Fitting a nanobody to an immunity 53 family protein

The surface this nanobody covers is a set of strands and their neighboring loops, with a mix of aromatic and charged side chains. It belongs to an immunity 53 family protein from Alteromonadales. Every complex described here is a computer model, and every outcome is a prediction drawn from it, with nothing measured.

Target sequence: MSNIVEIQEWFLSQCDEDWEHSYGIKIETLDNPGWRIEIDLSETLLENAVFEPVQLDYESDNNWLTCFVEDNKFKCACGPTMLDKGFELFLKWSKGI

Starting nanobody: QVQLQESGGGLVQAGGSLRLSCVASGRISNSDEMVWFRQAPGKERKFVAAIVLDSTRYAESVKGRFTISRDNAKNTVHLQMNSLKPEDTAVYYCHSLSYESGRKYWGKGTQVTVSS

The two are predicted to dock like this:
Amino acid sequence: MSNIVEIQEWFLSQCDEDWEHSYGIKIETLDNPGWRIEIDLSETLLENAVFEPVQLDYESDNNWLTCFVEDNKFKCACGPTMLDKGFELFLKWSKGI
Amino acid sequence: QVQLQESGGGLVQAGGSLRLSCVASGRISNSDEMVWFRQAPGKERKFVAAIVLDSTRYAESVKGRFTISRDNAKNTVHLQMNSLKPEDTAVYYCHSLSYESGRKYWGKGTQVTVSS
Repeated sequence: MSNIVEIQEWFLSQCDEDWEHSYGIKIETLDNPGWRIEIDLSETLLENAVFEPVQLDYESDNNWLTCFVEDNKFKCACGPTMLDKGFELFLKWSKGI
Repeated sequence: QVQLQESGGGLVQAGGSLRLSCVASGRISNSDEMVWFRQAPGKERKFVAAIVLDSTRYAESVKGRFTISRDNAKNTVHLQMNSLKPEDTAVYYCHSLSYESGRKYWGKGTQVTVSS
């Protein structure tokens, strides 16, 4: 199963006719080409879970990534080729709790 | 756009201490990854230490001797270097990765020379 399908399933599992009206997932492009993923964790099973920050600092302009949890959000910024890796990190964390 | 300026380098005897500073021209936040790299003559640039939020990482060769810290009110990152050795001799570079923009910034570096 692809990570995008699993992200869709995770999002649907949070929807209870209340959560999705206040919270959600944002995916957008960055000025230095890349992606930002922000996933609201408030009122989810992940709200108080610990995430150890992940940073990938490759010599390539395309393969960098930084992920952490701040303000009840999973936050990931990454290079243009790393969007799927950002989803993978979130999904592995969500399943390992 | 952010400009980074390192300071605090110099000549010091082995066993001594130095404190490096990196001042940013724009705001830095806990979400930004701040990193120190160093480059010895004729060698590749190497990771030294990093900070994001309250999480710190260190190269094995400096662990226990160097401490990275951040003062967001002053837009400054520090590297406290204790128990310096001749092999710590290098140009030290500050690096910033903006969470908001994904832009990467480099300082021009500050020379650290540790004499035996």

Residues are numbered sequentially along each chain, without an antibody numbering scheme. Each round makes one or two swaps in the working design, the best so far, and is compared with it.

1. What happens with S101N and G102Y in CDR3? The variant ranks far lower and is dropped. In the starting design, the backbone of the binder's Ser101 hydrogen bonds to the target's Asp31 and Asn32, and that of Gly102 to Asn32. The variant has no reliable modeled pose. The new side chains may disturb this close backbone fit, though neither can be blamed alone.

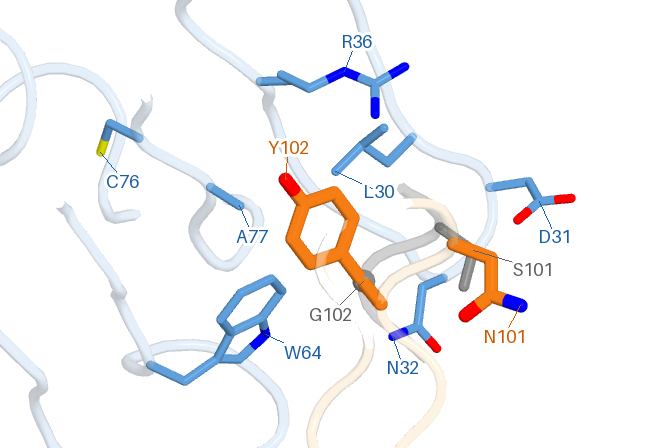
S101N and G102Y near the target's Asp31, Asn32 and Trp64, with old side chains in gray, new ones in orange and target residues in blue. The close-ups each come from a single predicted structure, whose polar contacts are dashed; some don't hold up in repeat predictions, and the text doesn't count them.

2. How does the binder fare with E33P in CDR1 and R103Y in CDR3? It ranks higher and becomes the working design. Glu33 lay against the target's Gln55, while proline also reaches Tyr58 and Thr66. Tyr103 replaces arginine's salt bridge to the target's Asp31 with a hydrogen bond, and rests against both Asp31 and Asn32. Some contacts fade elsewhere, but the broader packing of the two rings plausibly outweighs that.

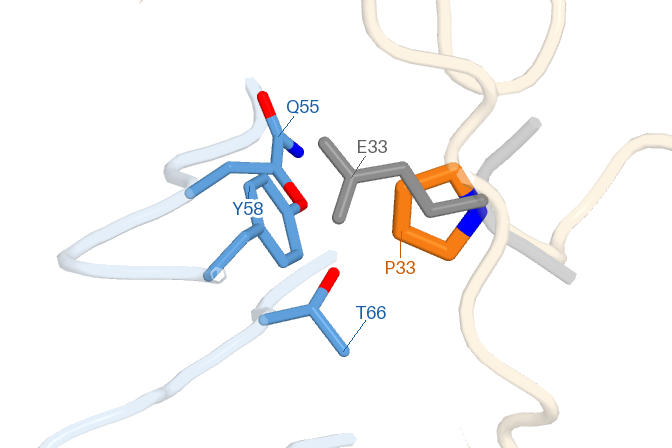
E33P beside the target's Gln55, Tyr58 and Thr66.

3. What comes of R57F in CDR2 with Y99N in CDR3? The pair ranks far lower and is discarded. The binder's Arg57 only grazed the target's Gln55, but Tyr99 lay across Arg36, Phe68, Lys75, Cys76 and Ala77 and hydrogen bonded to Glu38. No dependable pose emerges for the variant. Losing the tyrosine is the likelier cause, since a small amide cannot cover that surface.

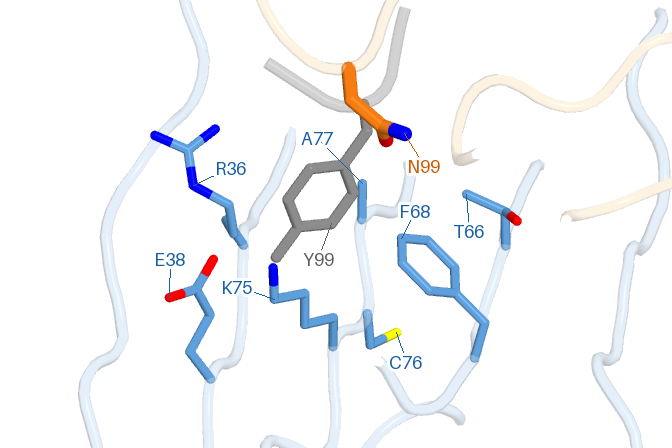
Y99N, laid onto the earlier design's pose, among the target's Arg36, Glu38, Phe68 and Lys75.

4. What do S55W in CDR2 and G102L in CDR3 change? The ranking is about the same, so neither is kept. Trp55 gives up serine's hydrogen bond to the target's Glu52 and spreads over Val50, Glu52 and Pro53. Leu102 retains the backbone bond to the target's Asn32 and adds packing on Leu30, Gly34 and Trp64. Losses elsewhere may offset the added contact, but position 102 can evidently hold more than glycine.

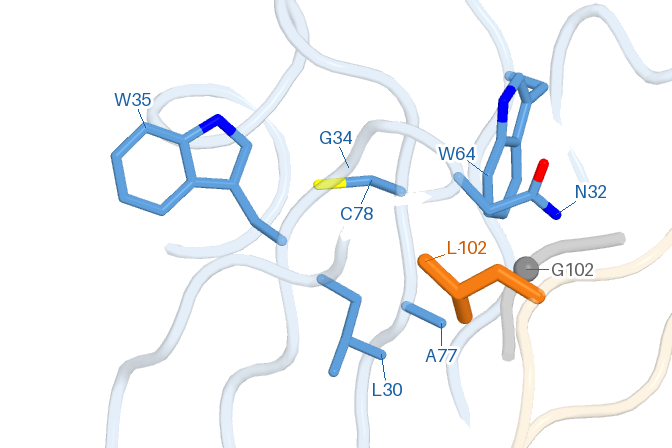
G102L beside the target's Leu30, Asn32, Gly34 and Trp64.

5. How does L97F in CDR3 do on its own? It ranks lower, and leucine stays. Leu97 sat against the target's Tyr58 and Trp64; phenylalanine keeps Trp64 but trades Tyr58 for Thr66 and Ala77. The binder's Ser101 also loses its backbone bond to the target's Asn32, and Tyr103 its packing on Asp31. The larger ring may push the rest of the loop out of place.

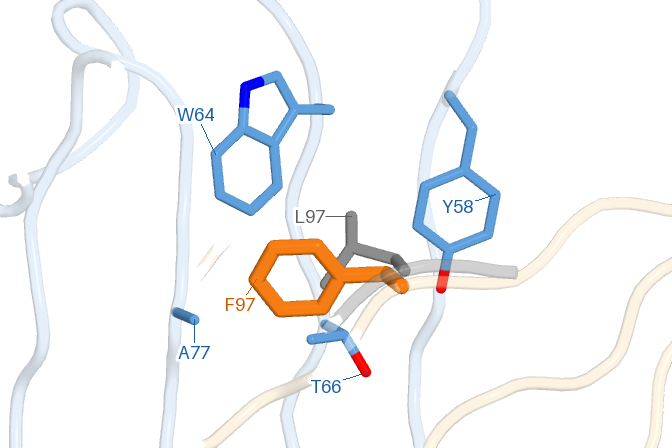
L97F among the target's Tyr58, Trp64, Thr66 and Ala77.

6. Where do Y99D and E100D leave the binder? It ranks far lower, and both swaps are rejected. Previously Tyr99 covered the strands around the target's Phe68, and the backbone of Glu100 bonded to Arg36; now the model settles on no trustworthy pose. Aspartate at 99 removes the ring and would put a negative charge near the target's Glu38, a likely poor match.

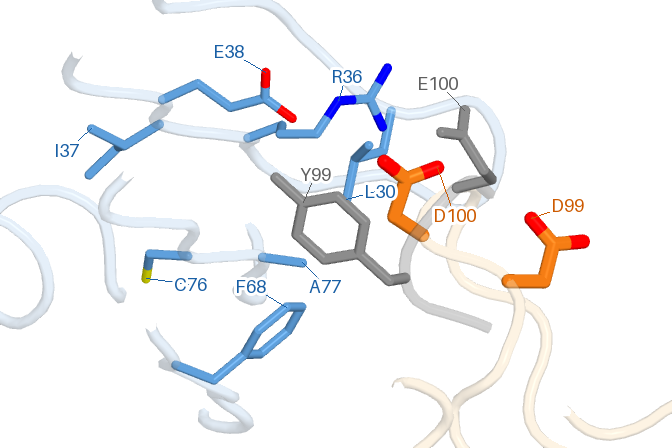
Y99D and E100D, laid onto the earlier design's pose, near the target's Arg36, Glu38 and Phe68.

7. What about Y99A together with S101D? This variant ranks lower and is set aside. Of the target residues that Tyr99 touched, alanine reaches only Phe68. Asp101 loses the backbone bond to the target's Asn32 and merely brushes that residue and Leu30. Both parts of CDR3 lose contact, so either swap could contribute.

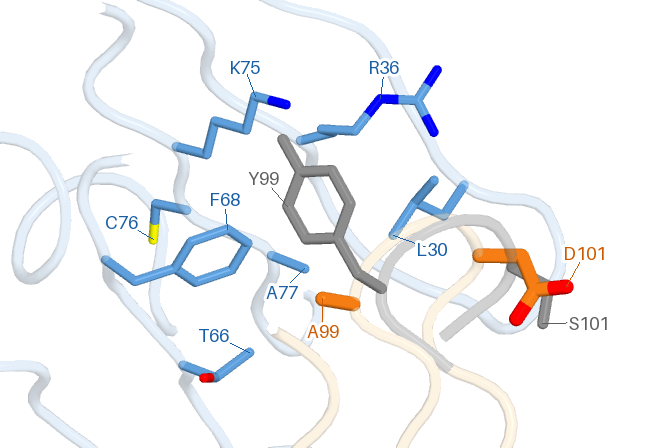
Y99A and S101D near the target's Leu30, Arg36, Phe68 and Ala77.

8. How do V52L and R57K in CDR2 compare? Together they rank higher, and both enter the working design. Leu52 meets the same target residues as valine, Pro53, Gln55 and Phe68, perhaps filling the space more snugly. Where Arg57 hardly touched Gln55, lysine hydrogen bonds to the backbone of the target's Pro53. The binder's Ser31 also regains a bond to the target's Glu70. The credit cannot be divided between the swaps.

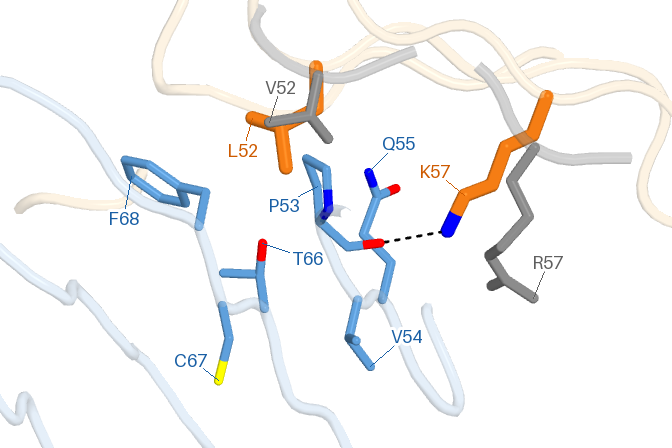
V52L and R57K beside the target's Pro53, Gln55 and Phe68.

9. What follows from K57T and Y103I? The design ranks lower, so Lys57 and Tyr103 remain. Threonine, probably too short, loses the bond to the target's Pro53 backbone and makes no lasting contact. Isoleucine still touches the target's Asn32, but it has no polar group to bond to Asp31 and no longer packs there. Either loss could explain the drop.

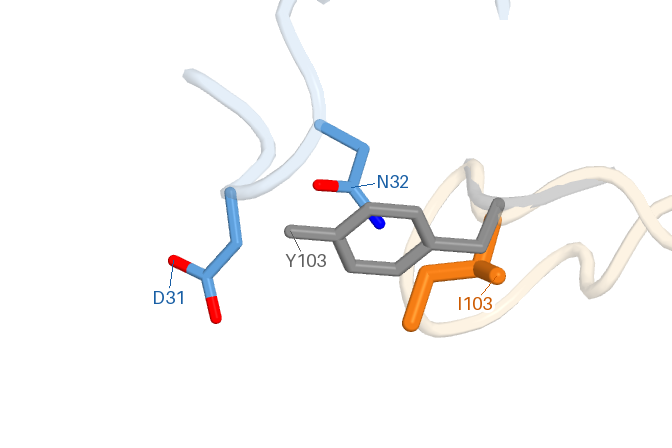
Y103I beside the target's Asp31 and Asn32.

10. What is the effect of S55Y and E100Y? The ranking hardly moves, and the working design stands. Tyr55 rests on the target's Pro53, as serine did. Tyr100 loses glutamate's salt bridge to the target's Arg36 but keeps the backbone bond to it. This suggests that the main chain matters more than the charge at position 100.

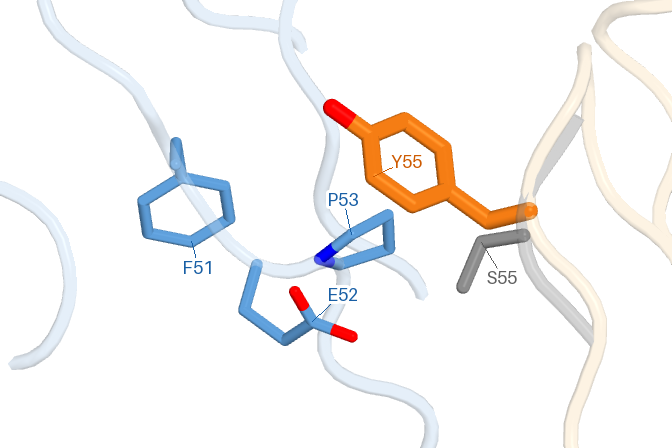
S55Y beside the target's Phe51, Glu52 and Pro53.

11. How does the design respond to S31T in CDR1 and S101T in CDR3? It ranks about level, and the serines stay. Thr31 still lies on the target's Phe68 and now packs against Glu70 instead of hydrogen bonding to it. Thr101 preserves the backbone bond to the target's Asn32. Both sites seem to have room for an extra methyl group.

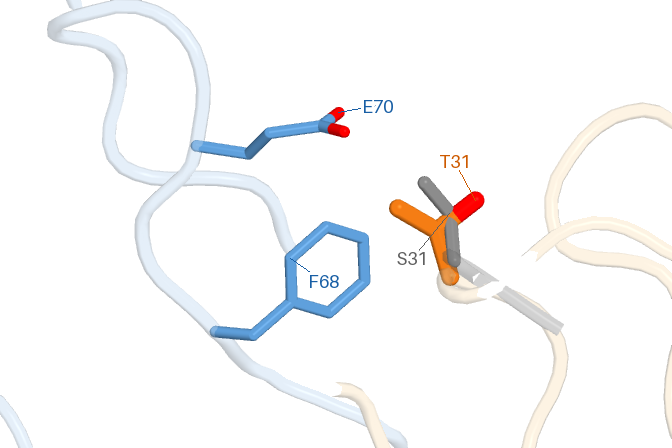
S31T beside the target's Phe68 and Glu70.

12. What results from L53I in CDR2 and Y99I in CDR3? The combination ranks far lower and goes no further. Ile53 touches the target's Phe68 just as leucine did. Ile99 keeps the backbone bond to the target's Arg36 and contact with Phe68 and Ala77, but loses the Glu38 hydrogen bond and the packing on Arg36, Lys75 and Cys76. Hydrophobic bulk apparently cannot replace tyrosine's flat ring and hydroxyl.

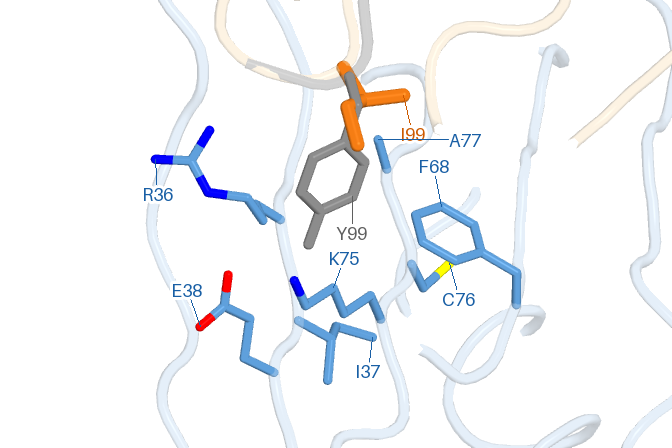
Y99I among the target's Arg36, Glu38, Phe68 and Ala77.

13. What does Y103H do alone? It ranks neither clearly higher nor lower, and tyrosine is retained. Histidine reproduces the hydrogen bond to the target's Asp31 and the packing on Asp31 and Asn32, while the binder's Ser101 gains a backbone bond to Asp31. A ring that can donate a hydrogen bond seems to be the useful shared feature.

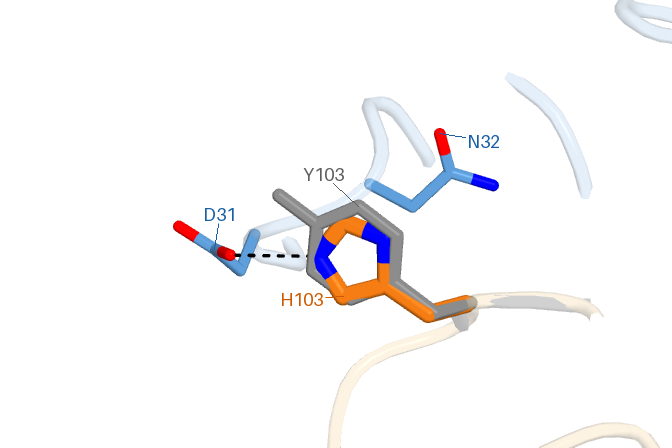
Y103H beside the target's Asp31 and Asn32.

14. What does N30S in CDR1 bring? The ranking is essentially unchanged, and the swap is left out. Asn30 had no consistent contact, and serine only skims the target's Glu70. At the rim of the interface, exchanging small polar residues probably matters little.

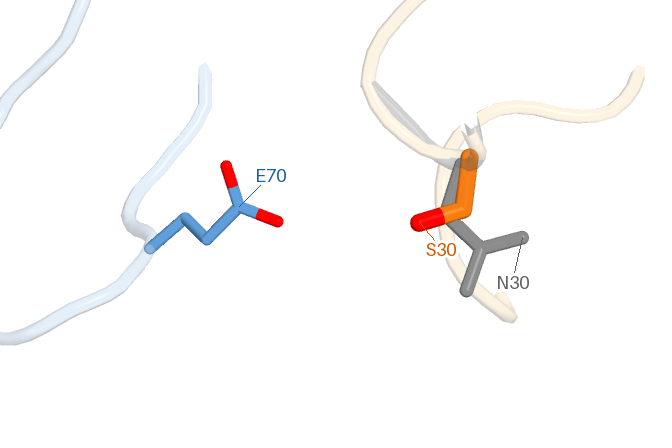
N30S near the target's Glu70.

15. How do P33Q and Y103N turn out? They rank lower and are not adopted. Gln33 keeps proline's contact with the target's Gln55 and exchanges Thr66 for Tyr58. Asn103 loses the target's Asp31 and scarcely reaches Asn32, and hydrogen bonds to Glu70, Arg36 and Asn32 vanish elsewhere. Asparagine may be too short, and glutamine may leave CDR1 more flexible.

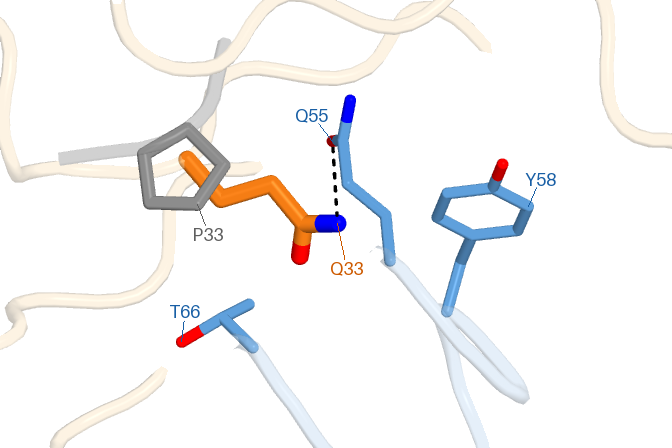
P33Q beside the target's Gln55, Tyr58 and Thr66.

16. What happens with H95M at the base of CDR3? The variant ranks higher and takes over as the working design. Methionine, like histidine, only brushes the target's Tyr58, so its own contacts do not explain the gain. Elsewhere, the binder's Pro33 shifts from the target's Gln55 to Tyr58, and framework Phe47 gains packing and a backbone bond with Glu59, while bonds from Lys57 to Pro53 and from the Tyr99 backbone to Arg36 lapse. Methionine may let the binder settle a little differently.

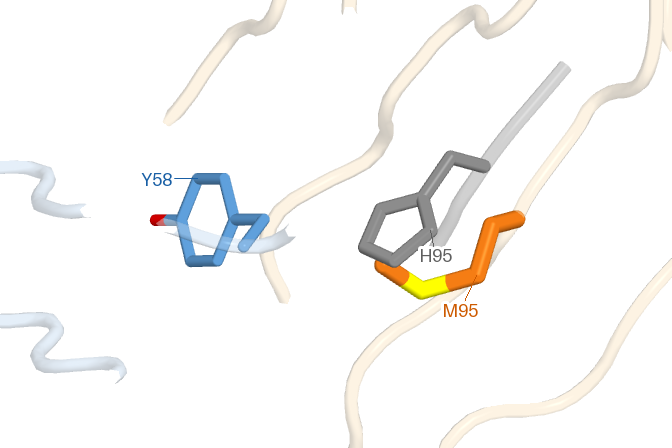
H95M near the target's Tyr58.

17. How does K57F paired with Y99I fare? It ranks far lower, leaving the working design as it is. Phe57 lies along the target's Pro53, Val54 and Gln55 but loses the bond that lysine now makes to the Gln55 backbone. Ile99 again touches only the target's Phe68 and Ala77, and the binder's Phe47 lets go of Glu59. The echo of round 12 points to the missing tyrosine, though Phe57 may share the blame.

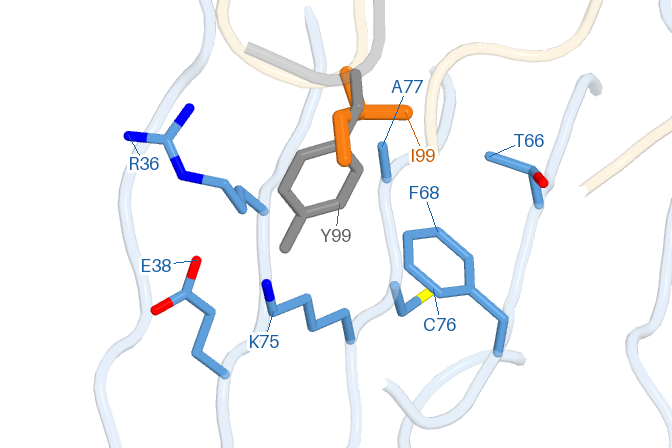
Y99I among the target's Arg36, Glu38, Phe68, Lys75 and Ala77.

The best design overall is the one from round 16, carrying E33P, V52L, R57K, H95M and R103Y. It ranks far higher than the start, and its interface is predicted with confidence.

Final nanobody: QVQLQESGGGLVQAGGSLRLSCVASGRISNSDPMVWFRQAPGKERKFVAAILLDSTKYAESVKGRFTISRDNAKNTVHLQMNSLKPEDTAVYYCMSLSYESGYKYWGKGTQVTVSS

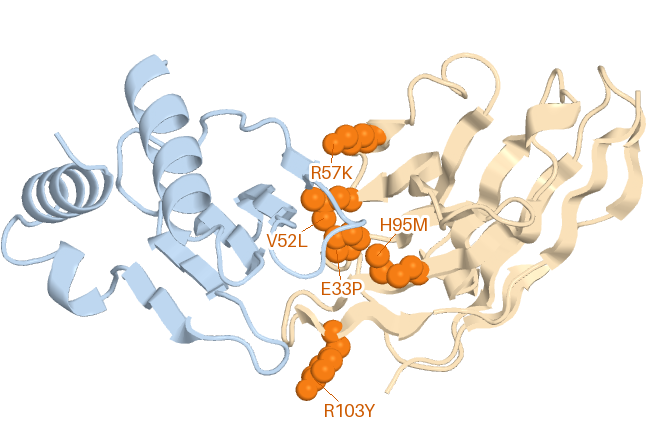
The whole final complex, with the target in pale blue, the binder in pale orange and side chains that differ from the start as orange spheres.

What does this target want from a binder? Above all, the predictions favor tyrosine at binder position 99, with its ring over the target's Arg36, Phe68, Lys75 and Ala77 and its hydroxyl at Glu38. Every variant lacking it ranks lower, although each also carries a second swap. They also favor a CDR3 backbone that bonds to the target's Arg36 and Asn32 from positions 100 to 102, a hydrogen bonding ring such as tyrosine or histidine at 103, and leucine at 97 against Trp64.

Beyond that stretch, the preferred design has Pro33 by the target's Tyr58 and Thr66, Leu52 and Leu53 on Phe68, Lys57 reaching the target backbone, and Met95, with framework Phe37 and Phe47 meeting the target's loop at Glu59. Binder positions 30, 31 and 55 appear tolerant. The models argue against small, acidic or aliphatic replacements at 99, phenylalanine at 97, isoleucine or asparagine at 103, and the pairing of Asn101 with Tyr102.